Client: The target is uroporphyrin-III C-methyltransferase: MPNIELKRIYEEPQKTDGFRILVDKLWPRGIKKEDAAIDLWLKEIAPSDALRKWFDHDAQKWADFQKRYANELEEKNDLLDKIKEKAKEQKVTLLFASKETEHNNAVALLNILHHRTQ

The starting nanobody is: QWQLVESGGGLVQAGGSLRLSCTASGFTFRSYQMGWYRQTAGNEREWVAWISIRGRTLYADSVKGRFTISRDNAKNTVYLQMNSLKPEDTAVYYCAASDPSTGGLLNPDYWGQGTPVTVSS

The predicted pose of the binder on its target:
């Protein structure tokens, strides 16, 4: 079972978050860098600008968004591997900014990581 | 102007150890993530080790268990302890710094000039 969890970056950091990775392409609005408490900003793993704009937070596109995002990640296995390898050592928390907590890029990334680990 | 200066490189026999240092100036060191990278002739620069502003670490598979990254914010210095060195570790080693809000693992903001390391058989 992967030791990977999700959290909005606007929630208060906790020591139990472990290794904290921001997976959005854009820096979260209103967060100072010294307050972010991130260990790694892996912006290269985020969905492409084209995919993000196409999705536009449309829940009806959610299934298709996940398929398209998984296709983009086929060329980024080294980034996925960095997350998976770290999770073997300690808890990893994937951070995201979106107020939409169920249909966002971080949820999609976790689903992709979980599916490929099986 | 910012500056990153690596030191501690040199010639060492396989199985040996080296400790690299990188001293920073011209920016607020404690607010920057630090990394070590290496480059062999004819190849792209590859990431080796990473340490966050919170002191959390990440390593490339090829060096895990052998290399240790650490930082001393009072001395504005990041270190790379390299143990059990192999000829394959021969490279020019660079330290790099990344602002959490602008830089990342693959695109650091600042680079040092590099320090050569040669591991002989």
């Amino acid at each position: 079972m992967p030791n990977i969890e999700l959290k909005r970056i606007y929630e208060e950091p906790q020591k139990t978050d472990g290794f904290r990775i921001l997976v959005d392409k854009l820096w979260p609005r209103g967060i100072k860098k010294e307050d972010a408490a991130i260990d790694l900003w892996l912006k290269e793993i985020a969905p492409s600008d084209a995919l993000r704009k196409w999705f536009d937070h449309d829940a009806q596109k959610w299934a298709d968004f996940q398929k398209r995002y998984a296709n983009e990640l086929e060329e980024k296995n080294d980034l996925l591997d960095k997350i998976k390898e770290k999770a073997k050592e300690q808890k990893v928390t994937l951070l995201f900014a979106s107020k939409e907590t169920e249909h966002n890029n971080a949820v999609a990334l976790l689903n992709i990581l979980h599916h490929r680990t099986q | 102007q910012w500056q990153l200066v690596e030191s501690g490189g040199g010639l060492v026999q396989a199985g040996g150890s080296l400790r690299l240092s990188c001293t920073a100036s011209g920016f607020t060191f404690r607010s920057y993530q630090m990394g070590w990278y290496r480059q062999t002739a004819g190849n792209e620069r590859e990431w080796v080790a990473w340490i966050s502003i919170r002191g959390r670490t990440l390593y490339a598979d090829s060096v895990k268990g052998r290399f240790t990254i650490s930082r001393d914010n009072a001395k504005n210095t990041v270190y790379l302890q390299m143990n059990s060195l192999k000829p394959e570790d021969t490279a020019v080693y660079y330290c790099a710094a990344s602002d959490p809000s602008t830089g990342g693992l693959l695109n650091p903001d600042y680079w040092g000039q590099g320090t050569p390391v040669t591991v002989s058989s």

Consultant: All structures and binding outcomes here are computed, not measured.

Client: The first swap is R56N in CDR2, numbering sequentially along each chain. The binder's Arg56 lies against target Phe19 and Asp39 and hydrogen-bonds to the Gly18 backbone. Does the variant outperform the start?

Consultant: Yes, by a wide predicted margin. Asn56 keeps the packing and adds a hydrogen bond to Asp39, while binder Arg54 takes over the Gly18 bond. A short, neutral donor seems to suit this carboxylate. R56N becomes the baseline.

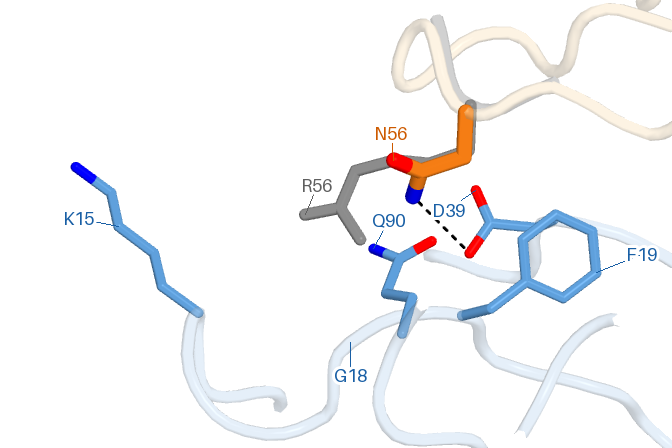
R56N near target Gly18, Phe19 and Asp39, with the old side chain gray, the new one orange and target residues blue. Throughout, dashed lines are the polar contacts of just the one model drawn; the text goes by what most predictions agree on, which may be fewer bonds.

Client: Assess whether N56D, replacing that amide beside target Phe19 and Asp39, damages binding.

Consultant: It does; predicted binding suffers. Asp56 hydrogen-bonds to target Gln90 but probably repels Asp39, which loses its bonds to binder Trp50 and Ser52.

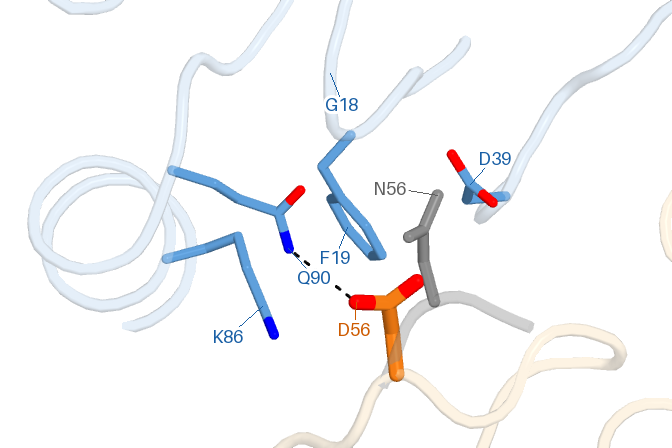
N56D beside target Phe19, Asp39 and Gln90.

Client: Tyr32 in CDR1 has no steady target contact. Can Y32F out-bind the baseline?

Consultant: No, the prediction is a tie. Phe32 makes no steady contact either, so the hydroxyl seems dispensable, although binder Leu105 loses touch with target Lys82. The baseline keeps tyrosine.

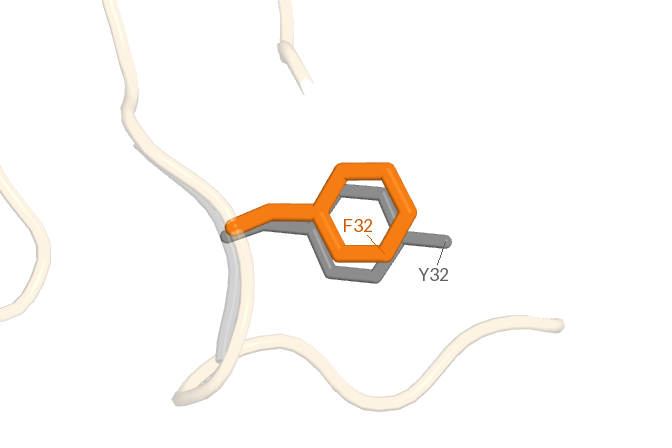
Y32F, with no target residue close enough to draw.

Client: Ser101 in CDR3 rests against target Trp27. Does S101M strengthen the binder's hold?

Consultant: No, modelled binding gets much weaker. Met101 still meets Trp27, and both it and binder Pro100 gain contact with target Lys33. These contacts don't explain the loss.

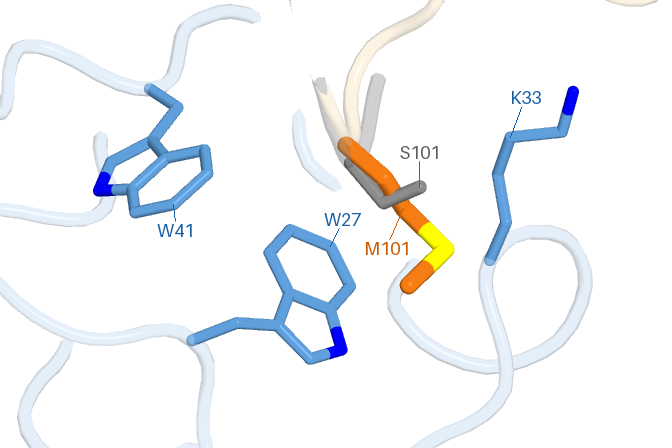
S101M with target Trp27, Lys33 and Trp41.

Client: Ser52 in CDR2 nestles against target Asp39 and hydrogen-bonds to it. Is S52H likely to strengthen binding?

Consultant: No, it is expected to weaken it greatly. The variant cannot be placed reliably on the target, so its contacts are unknown. The ring may be too large for serine's space.

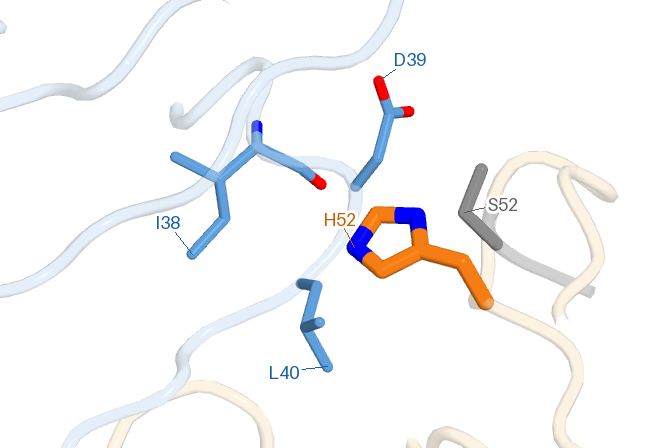
S52H with target Ile38, Asp39 and Leu40.

Client: S52T keeps the hydroxyl that serine offers target Asp39. Does it outperform the baseline?

Consultant: No, it is predicted to underperform badly. Thr52 still bonds to Asp39, but binder Trp50 loses its hydrogen bond to that residue's backbone and its contact with target Leu40. The added methyl may crowd this patch.

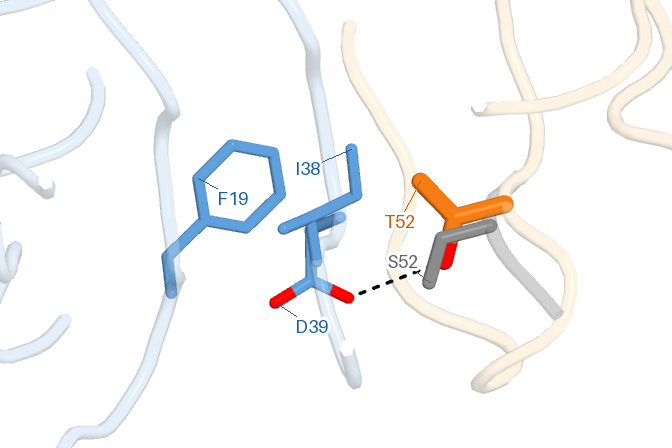
S52T near target Phe19, Ile38 and Asp39.

Client: Ile53 in CDR2 only grazes target Ile38. Assess whether I53P damages binding.

Consultant: It does; computed binding suffers severely. Pro53 grazes Ile38 too, and binder Pro100 gains contact with target Lys33, so contacts explain little. Proline restricts the backbone and lacks an amide hydrogen, which may strain the loop.

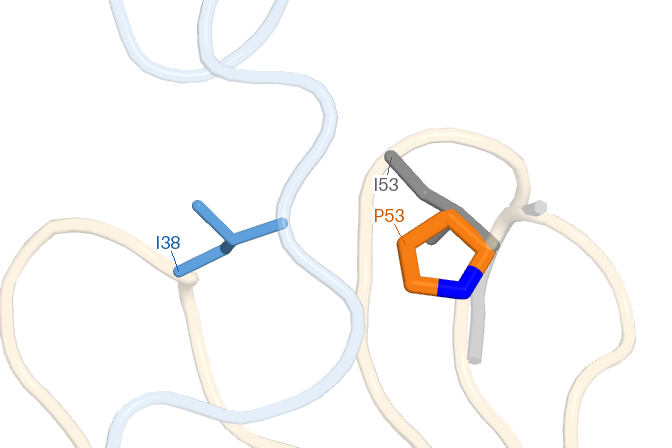
I53P beside target Ile38.

Client: Arg54 in CDR2 forms a salt bridge with target Asp39, bonds to the Gly18 backbone, and leans on Ala37 and the similarly charged Arg20. Can R54N out-bind the baseline?

Consultant: No, it falls short in the predictions. Asn54 makes only a hydrogen bond to Asp39. Losing arginine's reach and salt bridge probably outweighs any relief from repulsion by Arg20.

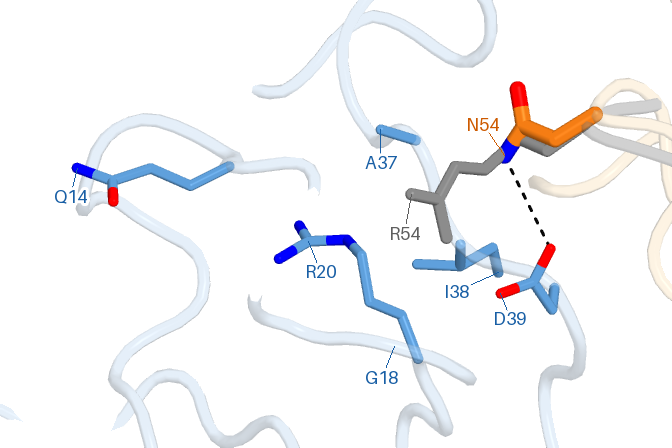
R54N among target Gly18, Arg20, Ala37 and Asp39.

Client: Thr102 in CDR3 hydrogen-bonds through its backbone to target Lys43. Does T102A tighten the hold?

Consultant: No, predicted binding gets weaker. Ala102 keeps that bond, and binder Ser101 and Gly104 gain contacts with target Lys33 and Trp41, respectively. However, binder Trp50 loses its bond to the target's Asp39 backbone, so the cost may be indirect.

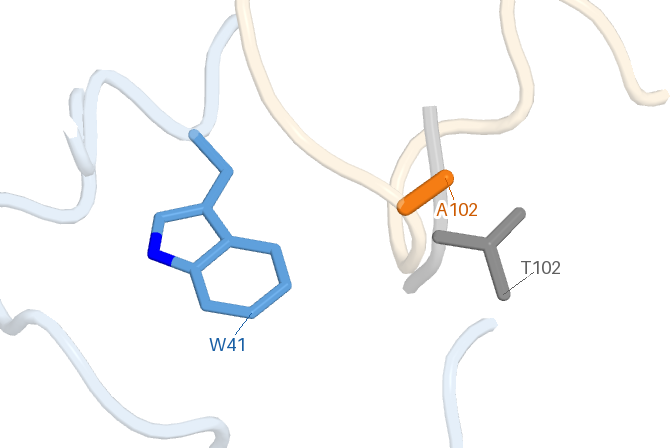
T102A near target Trp41.

Client: This round, N56Y replaces the binder asparagine that touches target Phe19 and bonds to Asp39. Is stronger binding likely?

Consultant: No, far weaker binding is expected. No dependable bound arrangement emerges, so I can only suggest that tyrosine is too bulky to reproduce asparagine's fit.

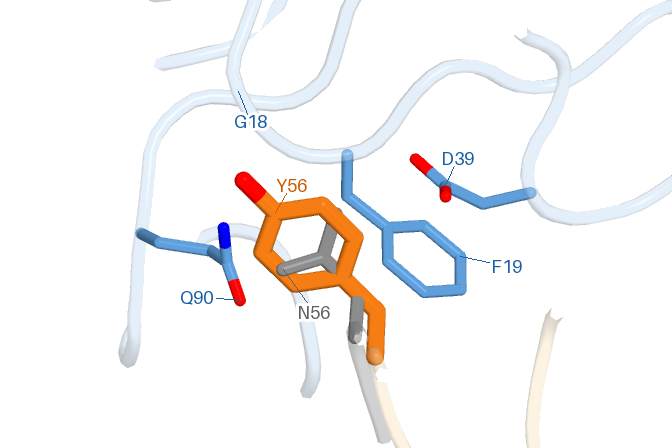
N56Y with target Gly18, Phe19, Asp39 and Gln90.

Client: Asp99 in CDR3 sits against target Lys33 in a salt bridge. Does D99S outperform the baseline?

Consultant: Yes, it is predicted to. Ser99 hardly reaches Lys33, but binder Ser101 now touches that lysine. Binder Gly104 gains a backbone-to-backbone hydrogen bond with target Trp41, and binder Leu105 meets target Leu40. Salt bridges can contribute little once the cost of shedding water is paid, and giving up this one may let the loop settle better. D99S joins R56N in the baseline.

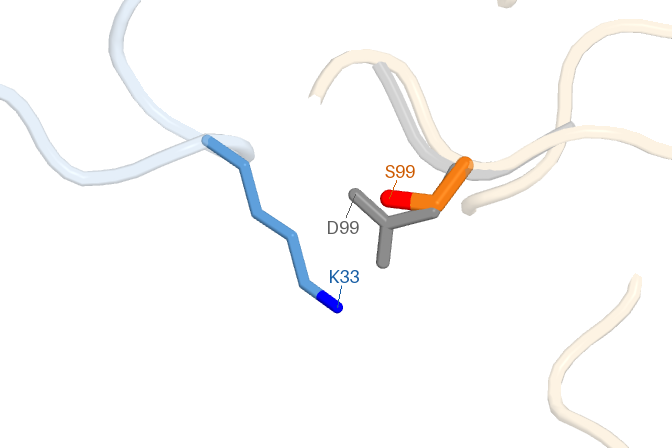
D99S beside target Lys33.

Client: Binder Asn56 still touches target Phe19 and bonds to Asp39. Assess whether N56L damages binding.

Consultant: It does; modelled binding drops sharply. Leu56 touches both residues but cannot make the side-chain hydrogen bond, and the new contacts of binder Gly104 and Leu105 disappear. Covering a carboxylate with hydrocarbon is probably costly.

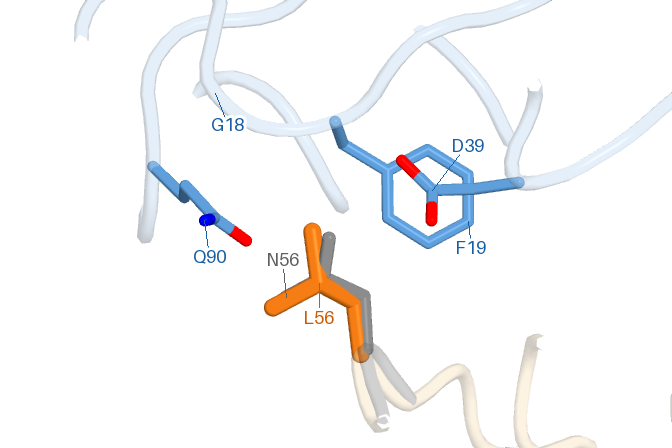
N56L near target Phe19 and Asp39.

Client: Can N56I, replacing the same amide beside target Phe19 and Asp39, out-bind the baseline?

Consultant: No, it is computed to fall far short. Its placement is too uncertain to read contacts from, but isoleucine, like leucine, has no side-chain donor for Asp39, which may be why.

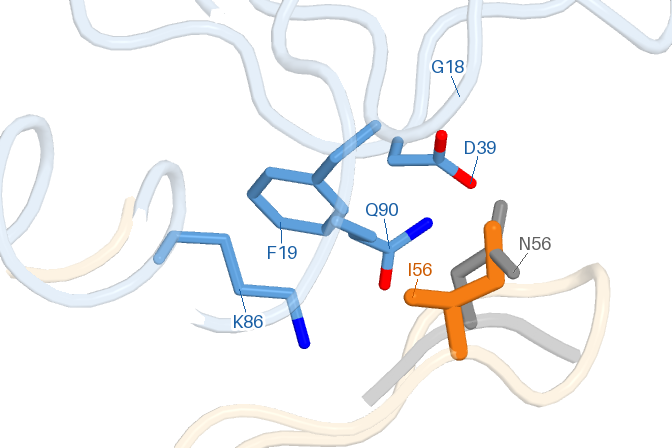
N56I with target Phe19, Asp39 and Lys86.

Client: S52N trades the binder hydroxyl bonded to target Asp39 for an amide. Does that strengthen the hold?

Consultant: No, predicted binding gets much weaker. Asn52 bonds to both the side chain and backbone of Asp39, but binder Trp50 and Arg54 lose their bonds to the target backbone at Asp39 and Gly18. As with histidine and threonine, anything larger than serine seems hard to accommodate.

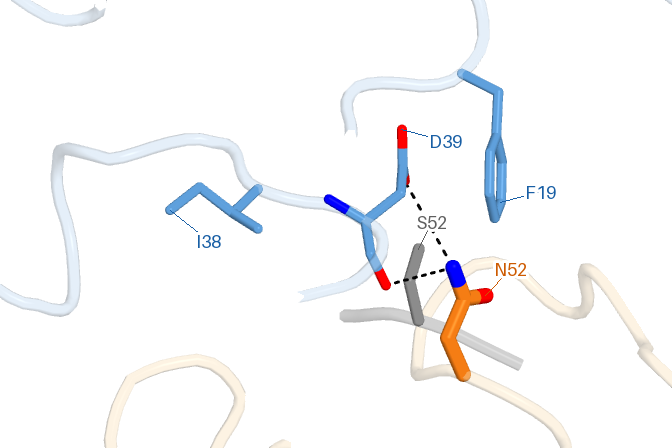
S52N beside target Phe19, Ile38 and Asp39.

Client: Gln33 in CDR1 lightly brushes target Ile38, Asp39 and Leu40. Is Q33N likely to strengthen binding?

Consultant: Yes, that is the prediction. Asn33 brushes only Asp39, and binder Ser101 loses contact with target Lys33. The contacts don't account for the gain, though a shorter side chain might ease crowding. Q33N enters the baseline.

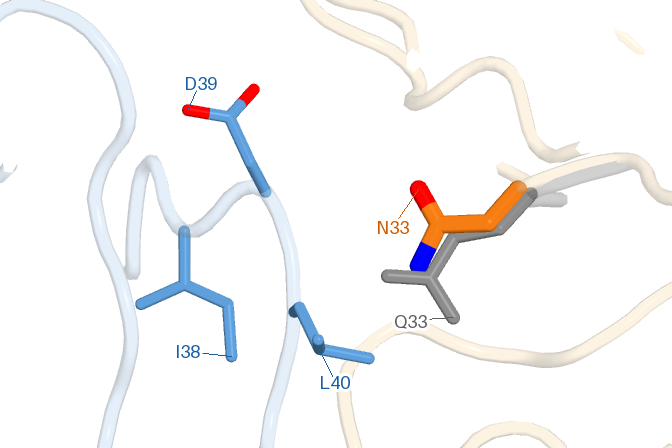
Q33N near target Ile38, Asp39 and Leu40.

Client: R54D reverses the charge of the binder arginine that pairs with target Asp39 and contacts Gly18, Arg20 and Ala37. Does it outperform the baseline?

Consultant: No, it underperforms heavily in the predictions. Asp54 gives up those contacts and puts a negative charge near Asp39, probably repelling it. Binder Asn56 and Gly104 also lose their bonds to target Gln90 and Trp41. Arginine stays.

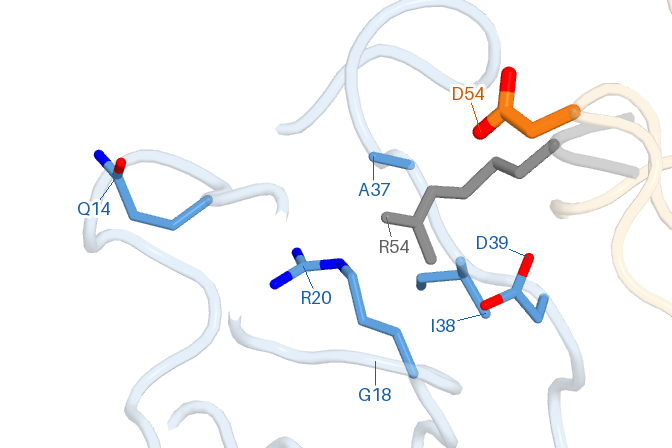
R54D among target Gly18, Arg20, Ala37 and Asp39.

Client: Which design ranks highest overall?

Consultant: Q33N+R56N+D99S, which has a confidently modelled interface and is predicted to bind far better than the start: QWQLVESGGGLVQAGGSLRLSCTASGFTFRSYNMGWYRQTAGNEREWVAWISIRGNTLYADSVKGRFTISRDNAKNTVYLQMNSLKPEDTAVYYCAASSPSTGGLLNPDYWGQGTPVTVSS

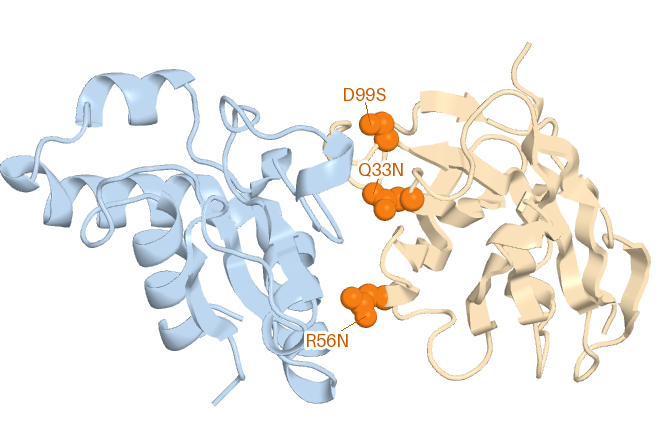
The whole final complex, with the target pale blue, the binder pale orange and side chains that differ from the start as orange spheres.

Client: What does this target want from a binder?

Consultant: The predictions favor a CDR2 fitted closely around target Asp39. Binder Trp50 bonds to its backbone, small Ser52 offers a hydroxyl, long Arg54 supplies a positive charge, and Asn56 adds a neutral amide that also reaches target Gln90.

Around that core, binder Trp47 and Leu105 rest against target Lys82, binder Thr57 and Leu58 engage target Lys86, and binder Lys64 pairs with target Glu89. In CDR3, the predictions prefer serine at 99 and 101 and threonine at 102, with the Gly104 backbone bonded to target Trp41. In CDR1, they prefer asparagine to glutamine at 33.

They argue against acids at binder positions 54 and 56, hydrophobic or bulky residues at 56, larger residues at 52, proline at 53 and methionine at 101. Above all, they favor preserving the hydrogen bonds around target Asp39 over simply adding contacts.